A tyrosine on an exposed strand marks the binding site of this target, a Nudix hydrolase domain-containing protein. The starting design is a minibinder of 73 residues. All structures and outcomes here are computed: likely, but untested by experiment.

Target sequence: MASPGSQRKAFSVAIFARHQARVLLIHHHRLKTWLPVGGELEEGETPLQAAHRELREETGLSGKFVESQSSVHGTPNGFIGYEEHAAGSKGLHMNFCFLADVDTDVIKPNEEFSNIRWVSSSTEIEDAPLNVKQILSKIL

Starting binder: DLRIRFEVDLEDIGNFKELLDFMIAQADYLRRVAREIDGDDDDDEYSVLFDVKQIEEDGKPKLEFDVTVTRRN

Co-folded model of the target and the binder:
């Protein structure tokens, strides 16, 4: 019987930044796919704090994380879904998905991206993961 | 891909931590189920998405889960 191994697990966030019925997607140079803004939580952060930080760091945007329609107490503002995926050598990402309304589509350059795109429907992007397309269908 | 839709009574979920704990446990279970269906020895290639919304049935609030399990390359 194999010893129980430890798989690294990390909470992370994804932020679907929305402006005028369009959502920001980022084409990652290394991953070669269209993804929302996101990253791992840092020590001491709540998911919502990490979502604000990642959005600011990667795009320069400040978002309004809209009050949840859910009656479940403690649901973070802007929370729209939960997702788990293998992140290669980083282990399992336990990912909180957020919707944030932003007041501009002008973002600062970021060297991690090969490109950015504001999409108005889930059918505009064929090379994005299914879960990204499903969330887009919900929020657009 | 495996797609599952189910409901729970809102009153059975006390707070977001309980909701999160529930989804974490379901994700573990559903990855196992997907692997068994595929006949695959490798279980770290599956992702699980929980789309959750509040609905009302017969005047009672419920949480509807639309869960997708996808094999990643």
């Amino acid at each position: 019987m194999a010893s129980p191994g430890s798989q690294r697990k990390a909470f992370s966030v994804a932020i679907f930044a929305r402006h005028q019925a369009r959502v920001l997607l980022i084409h990652h140079h290394r991953l070669k796919t269209w993804l929302p803004v996101g990253g791992e939580l840092e020590e001491g952060e709540t998911p919502l704090q990490a979502a604000h930080r990642e959005l600011r760091e990667e795009t320069g945007l400040s978002g309004k994380f809209v009050e949840s329609q859910s009656s479940v107490h403690g649901t973070p503002n802007g929370f729209i879904g939960y997702e788990e995926h293998a992140a290669g050598s980083k282990g399992l990402h336990m990912n909180f998905c957020f919707l944030a309304d932003v007041d501009t589509d002008v973002i600062k350059p970021n060297e991690e991206f090969s490109n950015i795109r504001w999409v108005s429907s889930s059918t505009e992007i064929e090379d994005a993961p299914l879960n990204v397309k499903q969330i887009l269908s919900k929020i657009l | 891909d495996l797609r599952i839709r189910f409901e729970v009574d809102l009153e059975d979920i006390g707070n977001f931590k309980e909701l999160l704990d529930f989804m974490i446990a379901q994700a573990d279970y559903l990855r196992r189920v997907a692997r068994e269906i595929d006949g695959d020895d490798d279980d770290d290639e599956y992702s699980v998405l929980f789309d959750v919304k509040q609905i009302e049935e017969d005047g009672k609030p419920k949480l509807e889960f639309d869960v997708t399990v996808t094999r990643r390359n």

The binder's second strand pairs with the target strand bearing that tyrosine, Tyr82, while the binder's helix lies across the side chain. Every substitution below is made in the binder, on the best design so far.

## Design 1

What happens with aspartate 1 to asparagine, leucine 10 to valine, phenylalanine 16 to alanine and serine 47 to phenylalanine?

Result: The modelled interface deteriorates sharply, and the binder has no reliable placement. Phe16 had nestled against the target's Gly74, Thr75, Pro76, Phe79 and Phe96. Alanine cannot fill that space, though any of the substitutions could contribute.

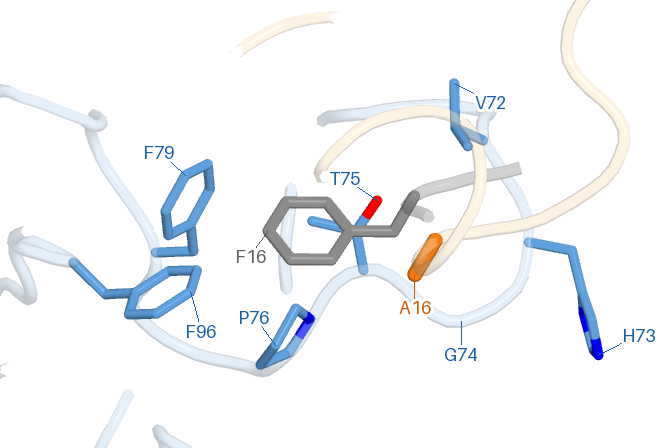
Phenylalanine 16 to alanine by target Pro76, Phe79 and Phe96, with the old side chain gray, the new one orange and target residues blue. Here and below, any dashes link polar atoms that lie close in one sampled model; the discussion ignores those that don't recur across predictions.

## Design 2

How does the binder fare with phenylalanine 16 to methionine, alanine 27 to valine, arginine 31 to histidine and glutamine 54 to glutamate?

Result: A large deterioration leaves the modelled interface undefined. Histidine is a poor replacement in Arg31's salt bridge to target Glu84, and methionine lacks a flat ring, but neither effect is isolated.

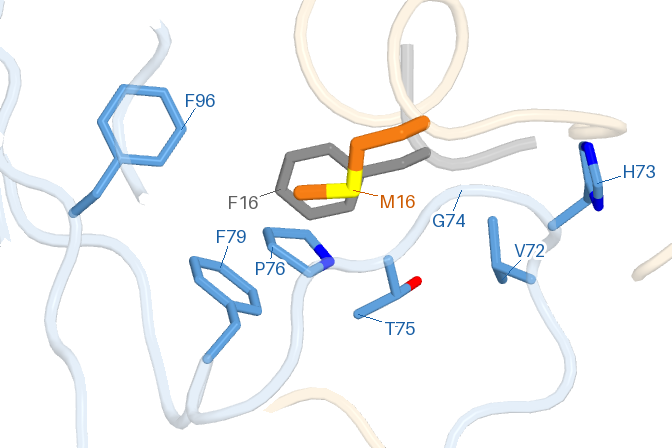
Phenylalanine 16 to methionine near target Gly74, Phe79 and Phe96.

## Design 3

What does arginine 3 to alanine do?

Result: The modelled interface holds level, and the substitution is not kept. Arg3 only grazed target Gln134, so there was probably little to lose. Elsewhere, binder Arg72 gains a hydrogen bond to the backbone of target Ala86.

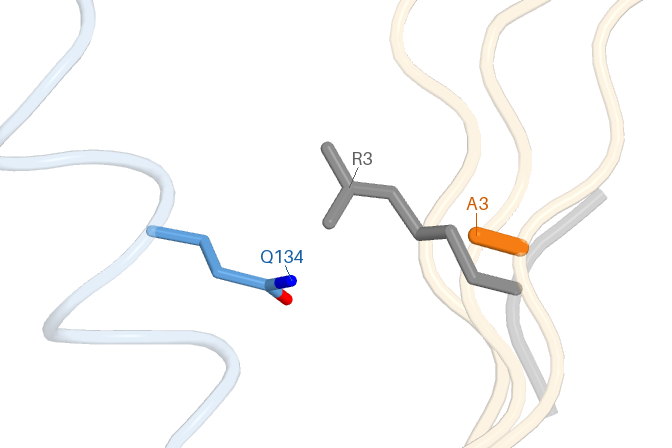
Arginine 3 to alanine beside target Gln134.

## Design 4

What about alanine 27 to valine alone?

Result: The modelled interface deteriorates greatly. Valine still touches target Glu84, and binder Gln54 gains target Ser70, but binder Leu20 and Ile24 lose target Phe11 and Met94, respectively. The branched side chain may nudge the helix out of its seat.

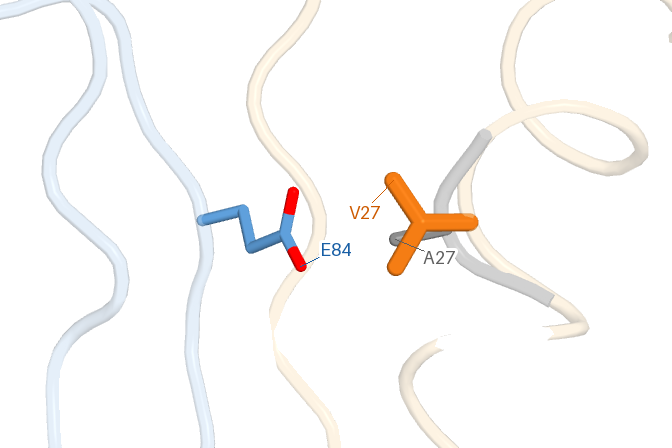
Alanine 27 to valine beside target Glu84.

## Design 5

What follows from leucine 19 to valine, tyrosine 46 to glycine, phenylalanine 50 to valine and leucine 63 to isoleucine?

Result: The deterioration is severe, with no dependable model of the interface. Phe50 had rested on target Tyr82, and both leucines on target Val72. Reshaping them together may loosen the interface and the binder's own core.

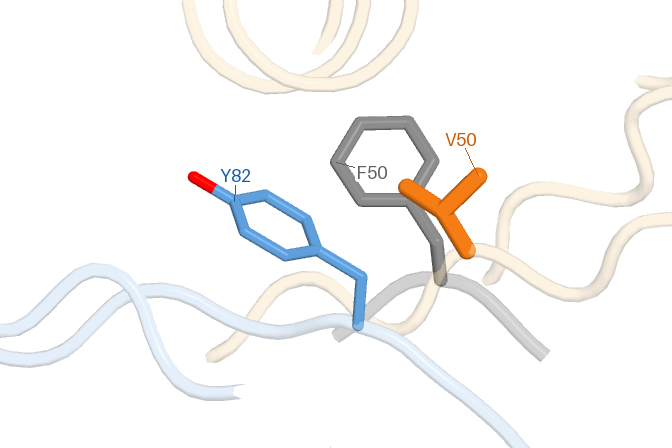
Phenylalanine 50 to valine beside target Tyr82.

## Design 6

How do arginine 3 to lysine, leucine 19 to arginine, arginine 31 to glycine and aspartate 51 to glutamate play out?

Result: The modelled interface deteriorates badly, and docking becomes uncertain. A charge replaces the leucine against target Val72, and glycine cannot bridge to target Glu84. Glutamate preserves the charge that paired with target Lys138, but its own effect is unknown.

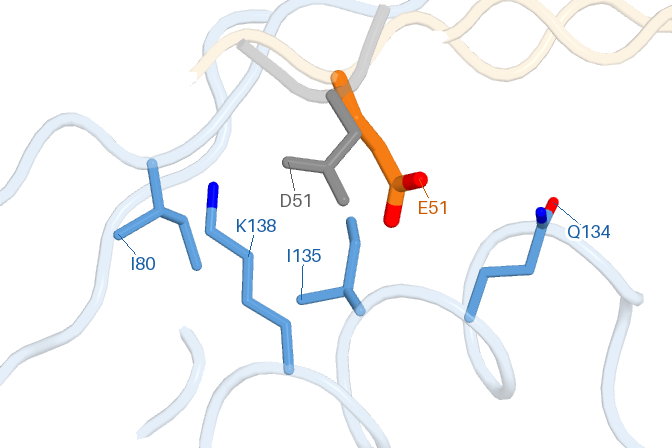
Aspartate 51 to glutamate, overlaid on the earlier pose, near target Ile80, Gln134, Ile135 and Lys138.

## Design 7

What comes of arginine 3 to leucine, isoleucine 4 to valine, arginine 31 to alanine and arginine 72 to methionine?

Result: Here the modelled interface deteriorates steeply. The salt bridge to target Glu84 disappears, binder Leu49 loses target Gln134, and Met72 merely brushes target Ala86. A new salt bridge from binder Asp66 to target Lys138 apparently does not compensate.

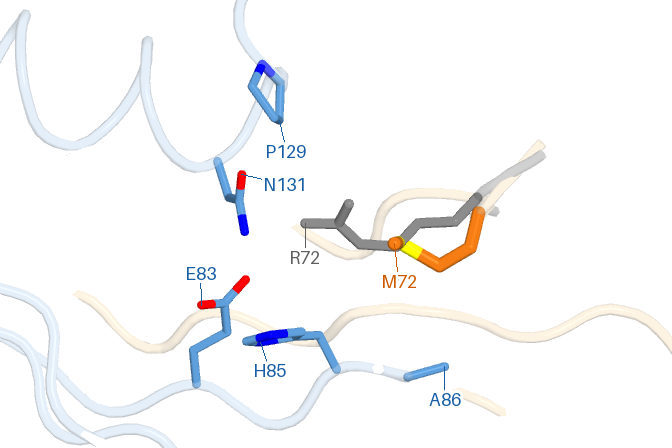
Arginine 72 to methionine near target His85 and Ala86.

## Design 8

What happens with phenylalanine 16 to methionine, isoleucine 24 to valine, phenylalanine 50 to tyrosine and threonine 68 to serine?

Result: The modelled interface deteriorates heavily, with no trustworthy pose. Although each substitution looks mild, together they alter contacts with the target's Phe79, Tyr82 and Gln134, and the cause cannot be singled out.

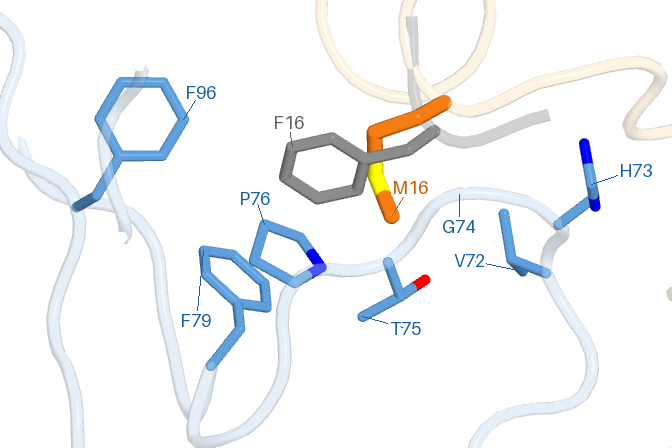
Phenylalanine 16 to methionine, overlaid on the earlier pose, near target Phe79 and Phe96.

## Design 9

What is the effect of arginine 31 to methionine, valine 48 to glutamine, leucine 49 to glutamate and arginine 72 to threonine?

Result: A major deterioration leaves the modelled interface unresolved. Leu49 had sat among the target's Glu83, Asn131, Gln134 and Ile135, where glutamate would put like charges together. That may compound the removal of Arg31's charge.

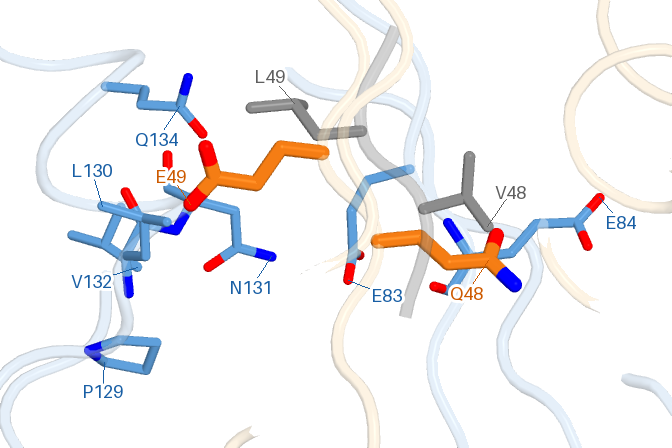
Leucine 49 to glutamate and valine 48 to glutamine, overlaid on the earlier pose, near target Glu83, Glu84 and Asn131.

## Design 10

What does phenylalanine 16 to isoleucine do alone?

Result: The modelled interface deteriorates markedly. Isoleucine keeps the backbone hydrogen bond to target His73 but misses target Pro76 and Phe96, and contacts shift along the binder's helix. This hollow seems to need the ring's reach and shape as well as its hydrophobicity.

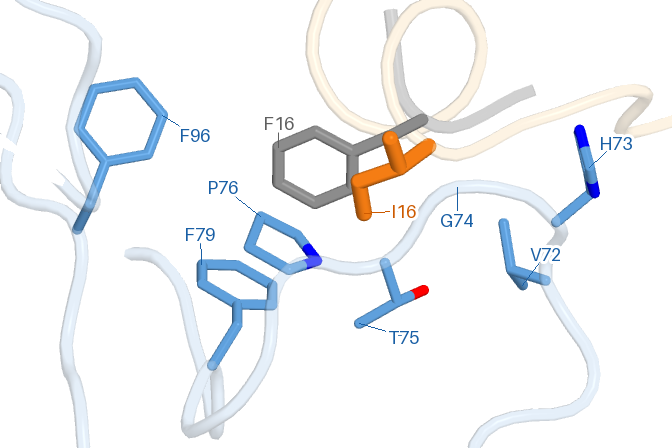
Phenylalanine 16 to isoleucine near target His73, Pro76, Phe79 and Phe96.

## Design 11

What does arginine 72 to glutamine do?

Result: The modelled interface improves, making this the best design so far. Arg72, near the binder's end, had no steady partner. Gln72 lies against target His85 and Ala86 and hydrogen-bonds to the Ala86 backbone, suggesting that a shorter, neutral polar side chain settles more readily here. Binder Arg31 also gains target Leu92.

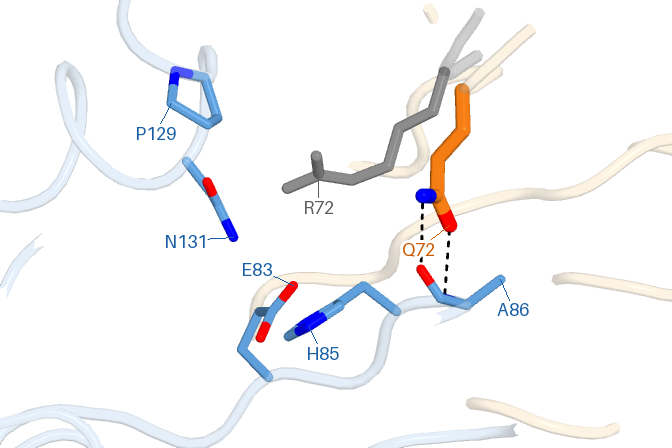
Arginine 72 to glutamine near target His85 and Ala86.

## Design 12

With Gln72 in place, what follows from isoleucine 24 to aspartate, arginine 31 to histidine, leucine 49 to methionine and glutamine 72 to glutamate?

Result: The modelled interface deteriorates drastically, and the binder's position is unclear. Adding acids and removing arginine may be unfavorable near the target's Glu83 and Glu84, though the individual effects are unknown.

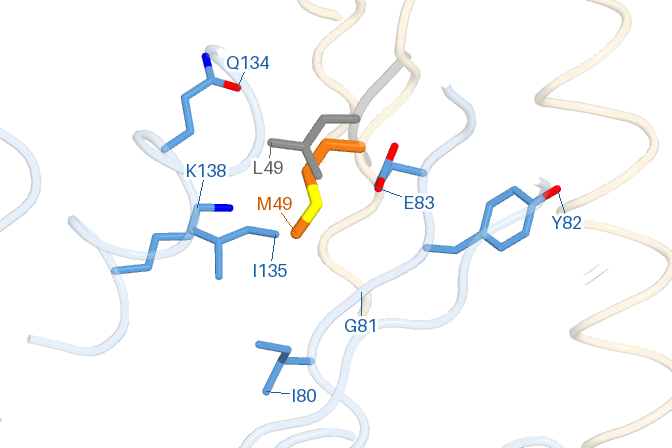
Leucine 49 to methionine near target Glu83, Gln134 and Ile135.

## Design 13

How about isoleucine 13 to valine, phenylalanine 16 to tryptophan, leucine 20 to glutamate and methionine 23 to glutamine?

Result: The deterioration is large, and the model finds no convincing interface. Leu20 had touched the target's Phe11, Tyr82 and Phe96, an unwelcoming place for a charge. Tryptophan may also be too bulky for its hollow.

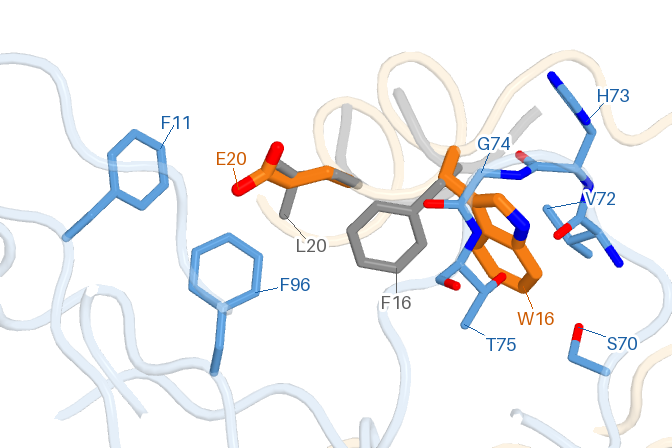
Phenylalanine 16 to tryptophan and leucine 20 to glutamate, overlaid on the earlier pose, near target Phe11, His73 and Phe96.

## Design 14

What does asparagine 15 to aspartate do?

Result: The modelled interface is essentially unchanged, so Asn15 stays. Both side chains touch target His73, suggesting that their shared shape matters more than charge.

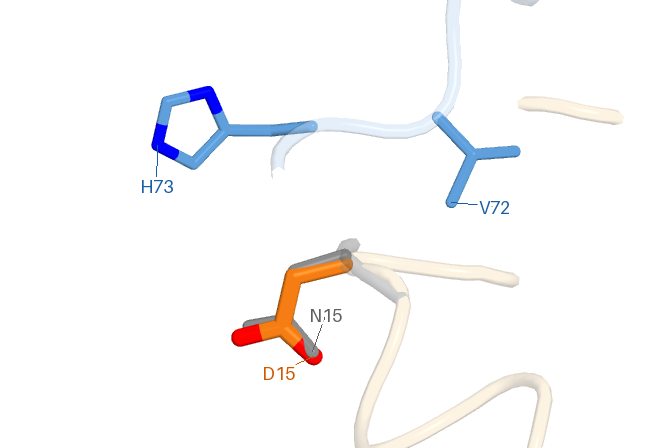
Asparagine 15 to aspartate beside target Val72 and His73.

## Design 15

What happens with arginine 31 to alanine alone?

Result: The modelled interface deteriorates. Alanine loses both the salt bridge to target Glu84 and the contact with target Leu92. Arginine's length and charge probably help secure this end of the helix.

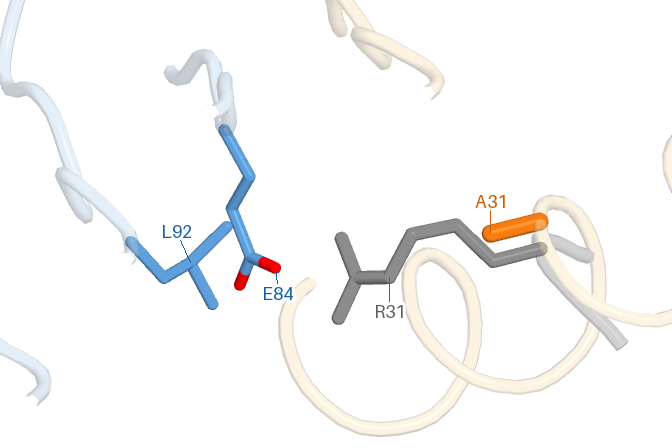
Arginine 31 to alanine near target Glu84 and Leu92.

## Design 16

What comes of aspartate 1 to histidine, isoleucine 24 to arginine, serine 47 to alanine and aspartate 51 to tyrosine?

Result: The modelled interface improves, and all four substitutions are carried forward. Tyr51 gives up a salt bridge to target Lys138 but lies against Lys138 and target Ile80, and hydrogen-bonds to target Gln69. His1 settles on target Leu130, Ala47 retains target His85, and Arg24 keeps target Tyr82 while losing target Met94. Binder Arg3 now hydrogen-bonds to target Gln134 as binder Thr68 lets go. Broader packing may explain the gain, but no single substitution can take the credit.

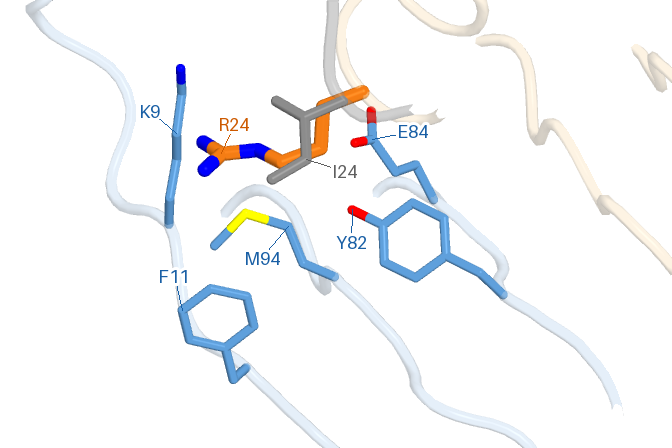
Isoleucine 24 to arginine near target Tyr82, Glu84 and Met94.

## Design 17

On that background, what does leucine 20 to valine do?

Result: Little changes in the modelled interface, and Leu20 is retained. Valine keeps target Phe96 but loses target Phe11 and Tyr82, so those lost contacts appear dispensable here.

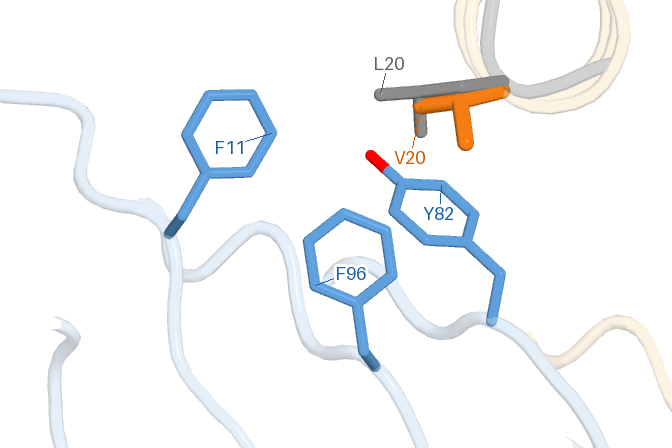
Leucine 20 to valine near target Phe11, Tyr82 and Phe96.

## Design 18

What does asparagine 15 to aspartate do on this newer background?

Result: Again the modelled interface holds steady, and the substitution is set aside. The contact with target His73 persists with either side chain.

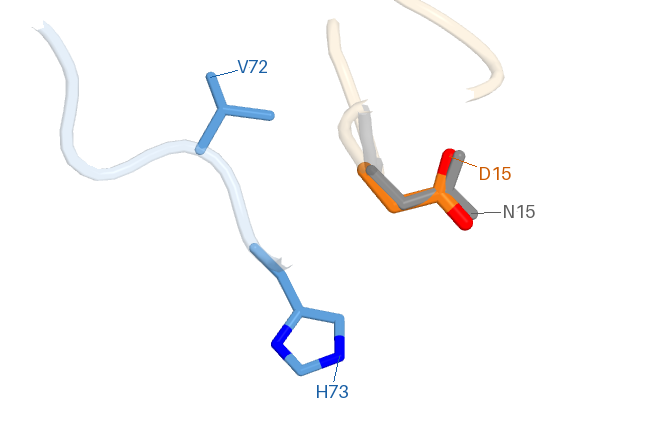
Asparagine 15 to aspartate beside target Val72 and His73.

## What the target wants

The best overall is design 16, whose confidently modelled interface improves greatly on the start. It carries His1, Arg24, Ala47, Tyr51 and Gln72.

Final binder: HLRIRFEVDLEDIGNFKELLDFMRAQADYLRRVAREIDGDDDDDEYAVLFYVKQIEEDGKPKLEFDVTVTRQN

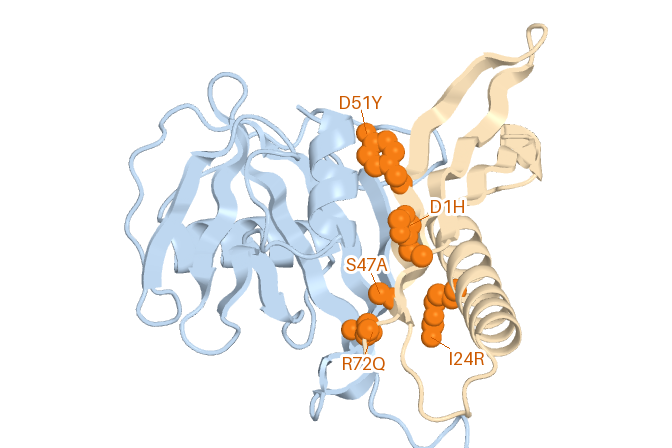
The final complex, with the target pale blue, the binder pale orange and the side chains that differ from the start as orange spheres.

The predictions favor a binder strand whose backbone pairs, at positions 48, 50 and 52, with the target's Glu84, Tyr82 and Ile80. Along the binder's helix, they favor phenylalanine at 16 against target Pro76, Phe79 and Phe96, small alanine at 27, and arginine at 31 opposite target Glu84. Near the binder's end, glutamine at 72 suits target His85 and Ala86.

The favored design also keeps Leu49 against target Ile135 and Phe50 on target Tyr82, and adds Tyr51 beside target Ile80 and Lys138, although these positions were only varied in groups. There is some latitude: position 15 accepts asparagine or aspartate, and position 20 leucine or valine.

The clearest things to avoid are isoleucine at 16, valine at 27 and alanine at 31. Acids at 20, 24 and 49 are also suspect, but that evidence comes only from combined substitutions.